Client: The target is a type II toxin-antitoxin system RelE/ParE family toxin from a Chloroflexia bacterium.

Target sequence: MQSNIRLIITPDAETDIRDILRYTQEQWGRPQRNAYFAVLKQAARRIQSFPEIGRERESGVREYALRHHVVLYRFEGDTVSILRVMHPRRLRD

Starting nanobody sequence: QVQLQESGGGLVQAGGSLRLSCAASGSVSSDAIMTWYRQAPGKQREWVATMFSDGGTNYASSVEGRFTLSRDNAKNTVYLQMNSLKPEDTAVYYCNLDDGLDDYWGQGTQVTVSS

A model of the two together, with the target as the first chain:
Amino acid sequence: MQSNIRLIITPDAETDIRDILRYTQEQWGRPQRNAYFAVLKQAARRIQSFPEIGRERESGVREYALRHHVVLYRFEGDTVSILRVMHPRRLRD
Amino acid sequence: QVQLQESGGGLVQAGGSLRLSCAASGSVSSDAIMTWYRQAPGKQREWVATMFSDGGTNYASSVEGRFTLSRDNAKNTVYLQMNSLKPEDTAVYYCNLDDGLDDYWGQGTQVTVSS
């Protein structure tokens, strides 16, 4: 376990996650919401453990692509900051 | 329930090539992310390369340009083609499958690159 890398979830990312989970619950119910929250938590842990795993988009900003969302984050010093969790279409169009 | 089988490791001289395979069996999710890691004796496990669920790839800077991922979806198998091998690539290589809920790990395959 990479215990010396700090993980920060920014207010923008917290809002993104909350909105995603609300939408998921409305469309498919609470069990699916809880399952997807676990997917997002696993992604955050993976990024924390191996901060360079994400593809670099711009200087300092990396993306970790999931099937339905992309996690945008920054790795500087000993800190991973989750910046946004977005649908892939919003990044291109 | 996913099982991973690595293969293709061995002893090779510097400058040579090897192809590692990671075959997944069981209930493999289409959301799965497949990653190669390596660990040399006395060192921390190091990320090598990842194939994301959308088919995109990313490589550690130490291997970029020399290693290439590919996938055979019919066999649920990811391959790591390792070219221009260096003694520094000597390690046990591990395949990981992350389906969002669980991590699955293979047993590892030894790669030894002699000078």

Consultant: Every structure and outcome here comes from computation, with no experimental measurement behind it.

Client: Numbering sequentially along each chain, what do you predict for the binder mutations D98N and L101V?

Consultant: Probably weaker engagement than the starting design, which stays our reference. In CDR3, D98 hydrogen-bonds to target Q42 and forms a salt bridge with target R46, whereas neutral N98 only grazes them. Position 101 makes little contact either way, so the lost charge is the likelier cause.

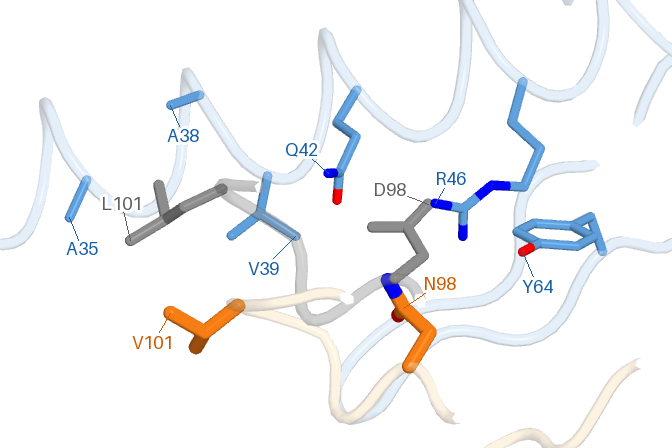
D98N and L101V near target V39, Q42 and R46, with old side chains gray, new ones orange and target residues blue. The close-ups each come from a single predicted structure, whose polar contacts are dashed; the text counts only contacts that most of the models share.

Client: Briefly, D98E with D99T?

Consultant: Predicted binding improves, and this becomes the reference. E98 keeps the salt bridge to target R46 and trades its hydrogen bond to Q42 for one to Y64, plausibly through its longer reach. Binder L101 also settles against target A38 and V39. Position 99 has no lasting contact before or after, though an indirect effect is possible.

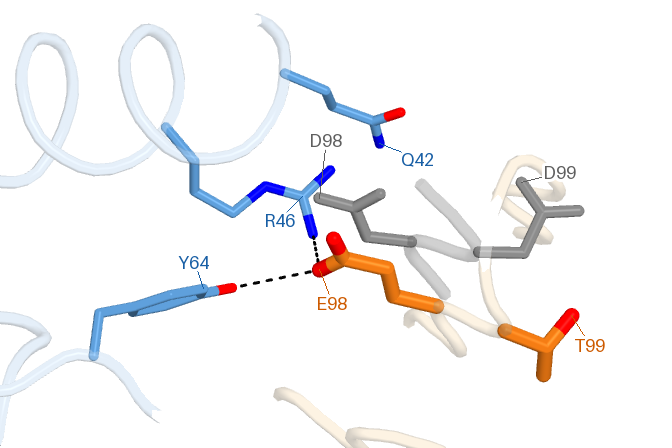
D98E and D99T with target Q42, R46 and Y64.

Client: If D54K and N96D were the only differences from the reference, would binding stay the same?

Consultant: No, it is predicted to fall sharply, with no reliable pose. In CDR2, D54 pairs with target R55, so lysine would replace attraction with repulsion. N96 hydrogen-bonds to target R46, and its replacement may contribute too.

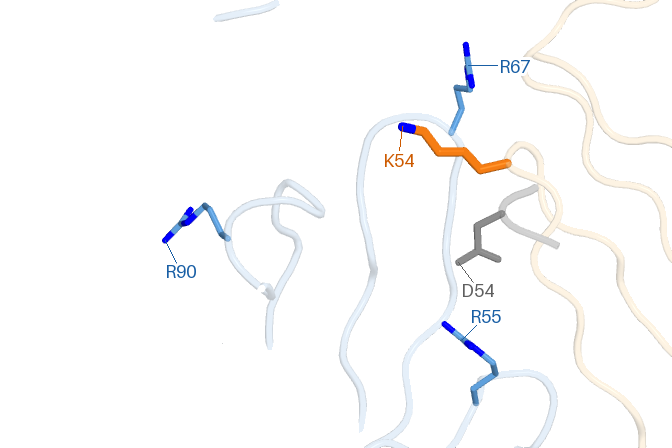
D54K with target R55, R67 and R90.

Client: Does the F52L, G56R variant improve on the reference?

Consultant: No, predicted binding declines. In CDR2, F52 lies against target R55, Y64 and A65, while leucine keeps only Y64. R56, replacing a glycine that hardly makes contact, pairs with target E63 but brings positive charge beside R55. Binder D54 loses its bridge to R55, and new contacts from binder S53 apparently cannot compensate.

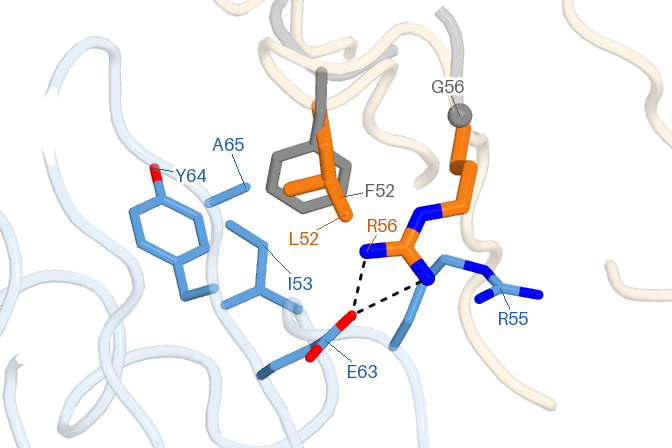
F52L and G56R with target R55, E63, Y64 and A65.

Client: Summarise the effect of V28I, G56A and E98D.

Consultant: Reduced binding is predicted. Binder position 28 stays out of contact, and A56 now rests on target R55. D98 still bridges to target R46 but loses the hydrogen bond to Y64, and binder L101 leaves target A38. That suggests length matters at 98 as well as charge.

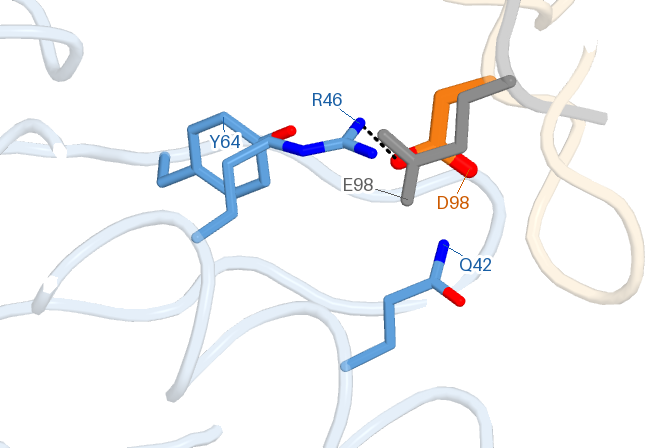
E98D with target Q42, R46 and Y64.

Client: What do you predict for F52W, N58Q and E98S?

Consultant: Probably much weaker engagement, with no dependable pose. Three contact points change together. Tryptophan may crowd the space F52 fills, glutamine may overshoot N58's hydrogen bonds to the target backbone at E52, I53 and G54, and serine cannot keep E98's salt bridge.

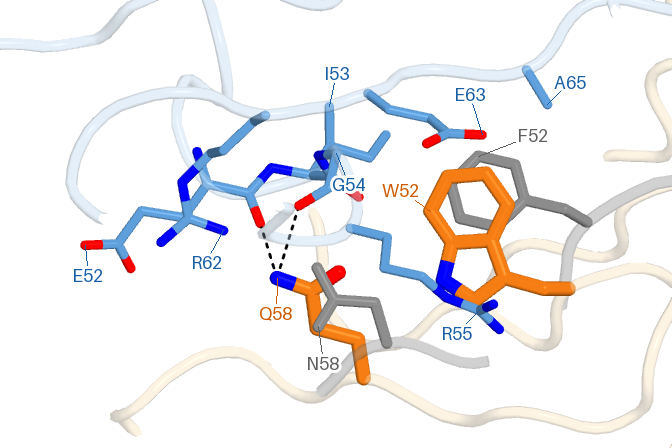
F52W and N58Q with target E52, I53, G54, R55 and A65.

Client: And F52M, S53A and G100Y?

Consultant: They severely impair predicted binding and leave the pose uncertain. Methionine lacks the flat ring that F52 lays on the target. S53 only brushes target L66, and G100 only brushes V39, but tyrosine there could crowd the interface or restrict CDR3. The causes cannot be separated.

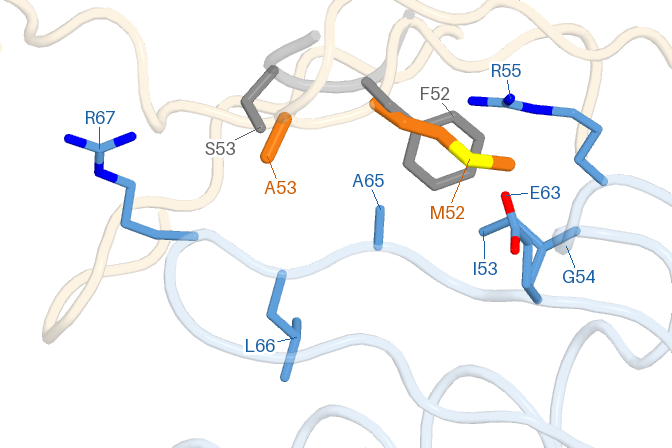
F52M and S53A with target R55, A65 and L66.

Client: Would binding stay the same with just S29I and S53G?

Consultant: Yes, about the same is predicted, so the reference stands. Binder position 29 has no stable contact either way, and glycine gives up only S53's slight touch on target L66. Gains and losses elsewhere seem to cancel.

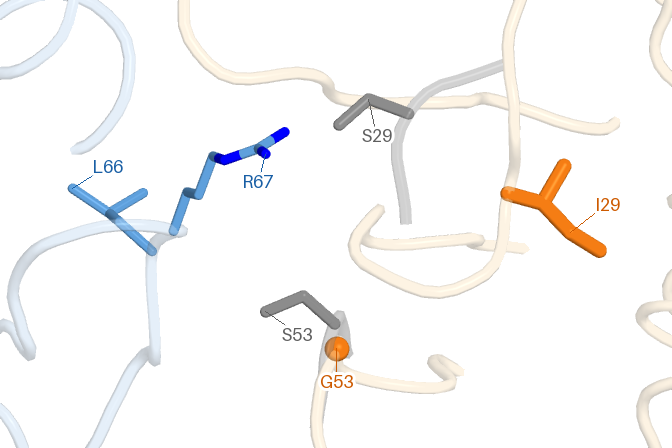
S53G and S29I with target L66 and R67.

Client: Is I33L, N58S and L101T an improvement?

Consultant: No, predicted binding declines steeply, and no trustworthy pose emerges. In the reference, I33 in CDR1 contacts target Y64, N58 holds the target backbone, and L101 covers target A35, A38 and V39. Serine may be too short for those backbone bonds, and threonine offers less hydrophobic surface, but any of the three could be responsible.

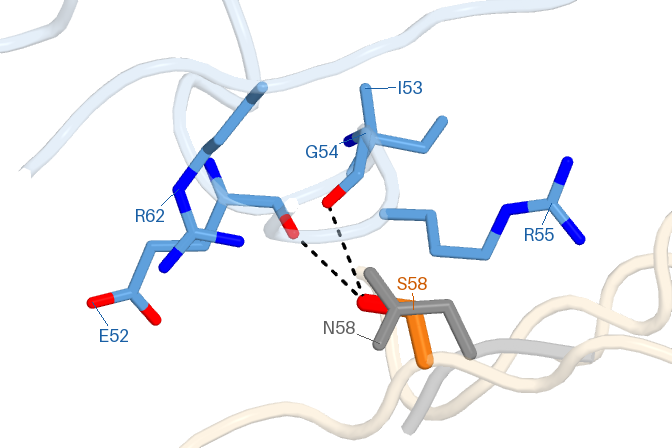
N58S with target E52, I53, G54 and R55.

Client: Sum up D31P, F52H and L101S.

Consultant: Reduced binding is expected. In CDR1, P31 still touches target R67 but lacks D31's salt bridge. H52 keeps target R55 while losing Y64 and A65, and S101 scarcely reaches target V39. Thinner packing probably contributes.

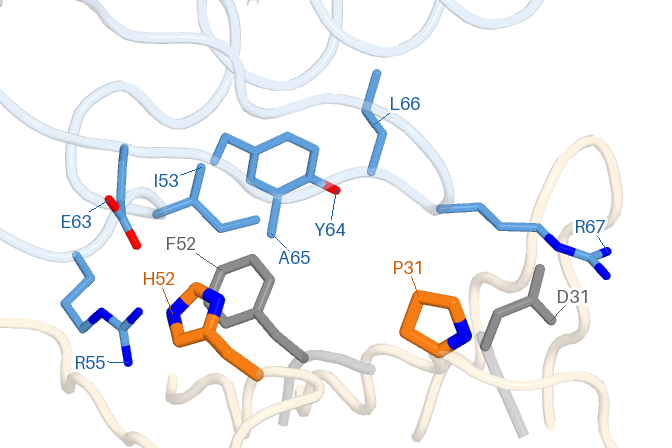
F52H and D31P with target R55, Y64, A65 and R67.

Client: Your prediction for D31W, D54E and N96E?

Consultant: Probably stronger engagement, making this the new reference. W31 trades the salt bridge with target R67 for packing on both L66 and R67, which suits a broad aromatic ring. E96 turns a hydrogen bond to target R46 into a salt bridge, while E54 has no steady contact in this model. Binder S29 and the T99 backbone gain hydrogen bonds to target R67, though binder L101 loosens. No single mutation can take the credit.

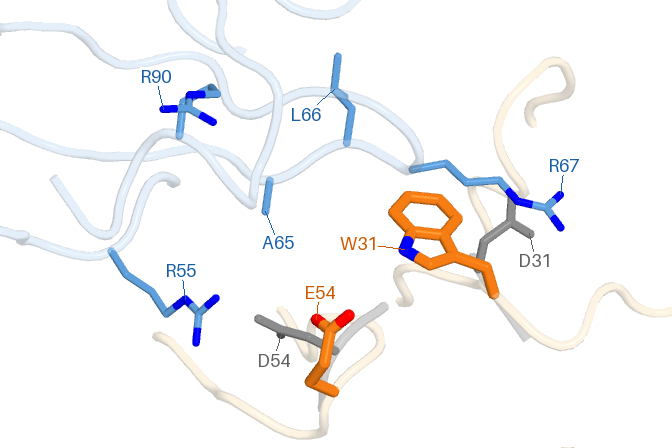
D31W and D54E with target R55, L66 and R67.

Client: Briefly, G100L, L101F and D103E?

Consultant: Predicted binding is badly impaired, with no credible pose. Binder G100 and L101 touch the target only lightly, while D103 bonds to target Q42 and R46. Losing glycine's flexibility or lengthening that acid could disturb CDR3, so this says little about phenylalanine alone.

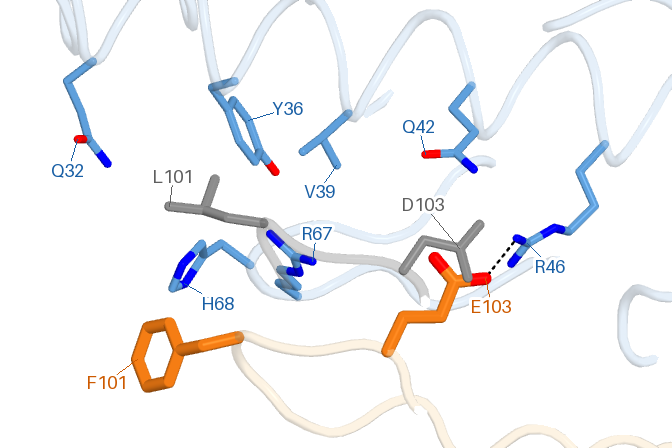
D103E and L101F with target Y36, V39, Q42 and R46.

Client: Would W31D with L101P leave binding unchanged?

Consultant: No, a large decrease is predicted. D31 regains the bridge to target R67 but loses tryptophan's contact with L66. P101, like the leucine, hardly touches the target, but it may constrain CDR3, where the T99 backbone loses its bond to target R67. Binder I33 also leaves target Y64.

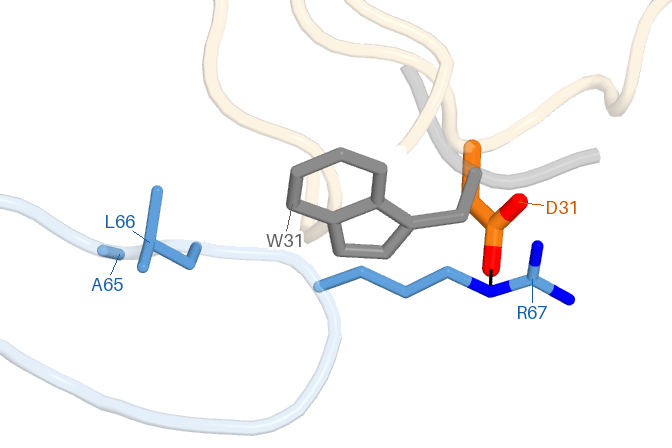
W31D with target A65, L66 and R67.

Client: Does the T57S, E98Q variant bind better?

Consultant: No, predicted binding is far poorer, and the pose is unresolved. Binder T57 only skims target R55, whereas E98 engages target R46 and Y64. Glutamine keeps the length but removes the charge, so the lost salt bridge is the main suspect.

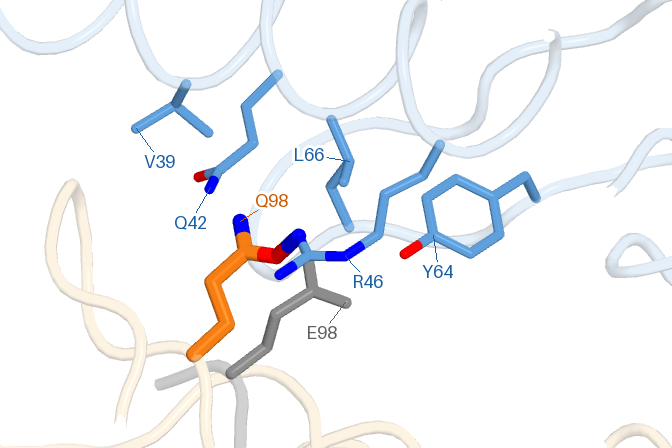
E98Q with target Q42, R46 and Y64.

Client: Summarise T35S, T99N and L101Y.

Consultant: Enhanced binding is predicted, and the reference now carries all three. Y101 packs against Y36 and V39 on the target helix, which leucine was only brushing. N99 keeps the backbone bond to target R67, and S35 drops a faint contact with target I53. Binder S61 gains a bond to target E52, while binder S29 loses its bond to R67. The tyrosine ring is a plausible, though unisolated, source of the gain.

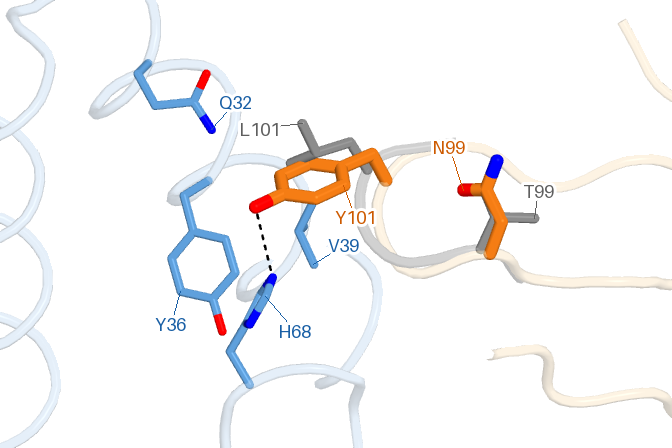
L101Y and T99N with target Q32, Y36, V39 and H68.

Client: What do you expect from W31D, E96N and Y101P?

Consultant: Probably weaker engagement. D31 exchanges packing on target L66 for a bridge to R67, N96 reduces the bridge with target R46 to a hydrogen bond, and P101 keeps target V39 but loses Y36. The backbone bonds from binder S61 and N99 also disappear.

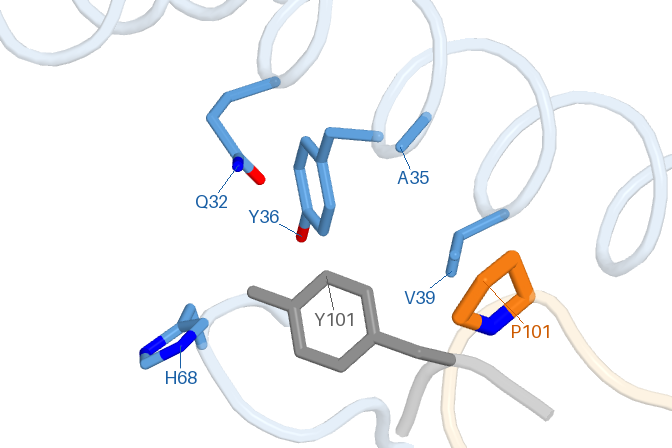
Y101P with target Q32, Y36 and V39.

Client: And S30D, W31D and Y101P?

Consultant: They greatly impair predicted binding. Binder position 30 goes from no steady contact to grazing target R67, and D31 touches R67 without a salt bridge. The aromatic contacts with target L66 and Y36 are lost, and the added acid seems a poor substitute.

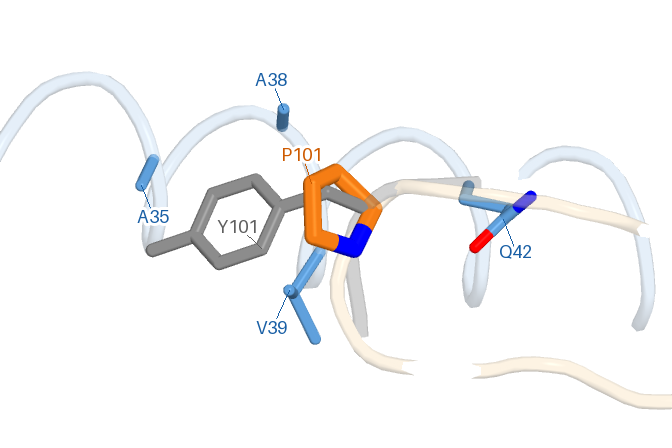
Y101P with target A35, A38, V39 and Q42, the old binder laid onto the new pose.

Client: With only W31D and Y101P, would binding match the reference?

Consultant: No, it is predicted to drop steeply. D31 bridges to target R67 but gives up L66, P101 barely reaches the helix, and the S61 and N99 backbone bonds go. This pair suffices for a large loss without S30D. The loss is milder when E96N is included, which the contacts do not explain, so the benefit of E96 itself remains uncertain.

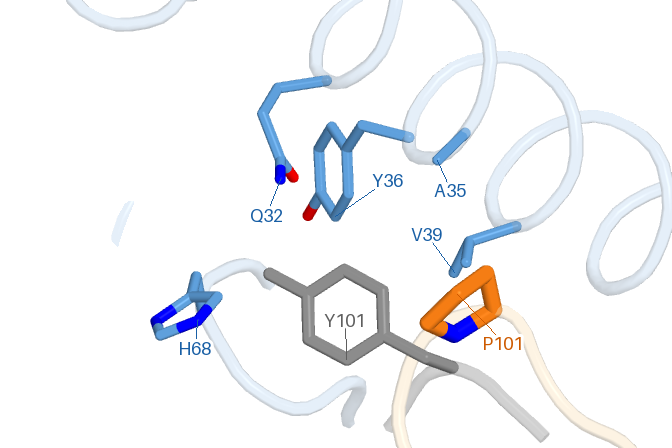
Y101P with target A35, Y36 and V39.

Client: Does E54G, E96I and D103F improve on the reference?

Consultant: No, predicted binding declines drastically, with no reliable pose. In this reference, E54 pairs with target R55, and E96 and D103 both pair with target R46. Removing all three acids probably leaves those arginines short of partners, with hydrophobic side chains beside R46.

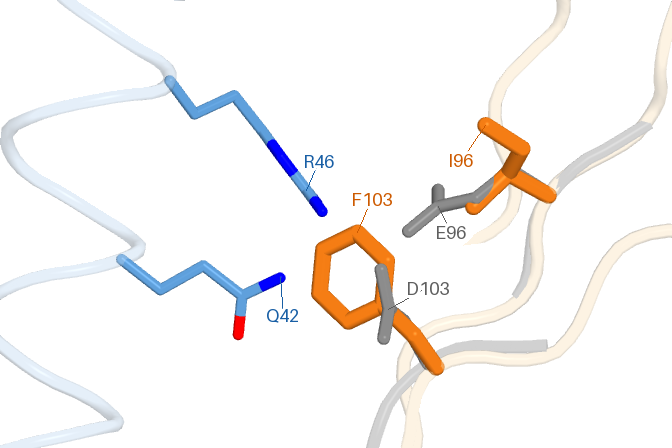
D103F and E96I with target Q42 and R46, the variant laid onto the earlier design's pose.

Client: Which design comes out best overall?

Consultant: The current reference, carrying D31W, T35S, D54E, N96E, D98E, D99N and L101Y. It has a confidently modelled interface and is predicted to bind far better than the start.

Final sequence: QVQLQESGGGLVQAGGSLRLSCAASGSVSSWAIMSWYRQAPGKQREWVATMFSEGGTNYASSVEGRFTLSRDNAKNTVYLQMNSLKPEDTAVYYCELENGYDDYWGQGTQVTVSS

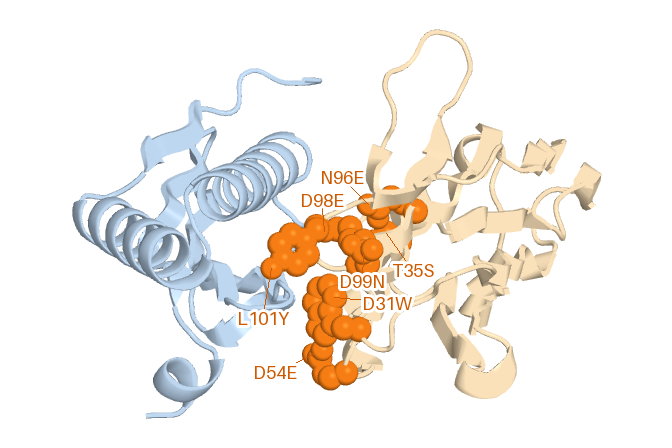
The whole final complex, with the target pale blue, the binder pale orange and side chains that differ from the start as orange spheres.

Client: So what does this target want from a binder?

Consultant: The predictions favor acids facing its arginines, flanked by aromatic packing. Target R46 is met by binder E98, D103 and E96, with the best evidence for glutamate at 98, which also reaches target Y64. Around target R55, they favor an acid at 54, phenylalanine at 52, and asparagine at 58 to bond to the neighboring backbone. They also favor W31 against target L66 and R67, and Y101 against target Y36 and V39. The binder's framework Y37 and W47 cover target F50 and remain untested.

The predictions disfavor neutralizing 98, placing positive charge near target R55, replacing F52 or N58, adding bulk at 100, and combining aspartate at 31 with proline at 101. Because every variant changes several residues, these preferences for individual positions remain inferences.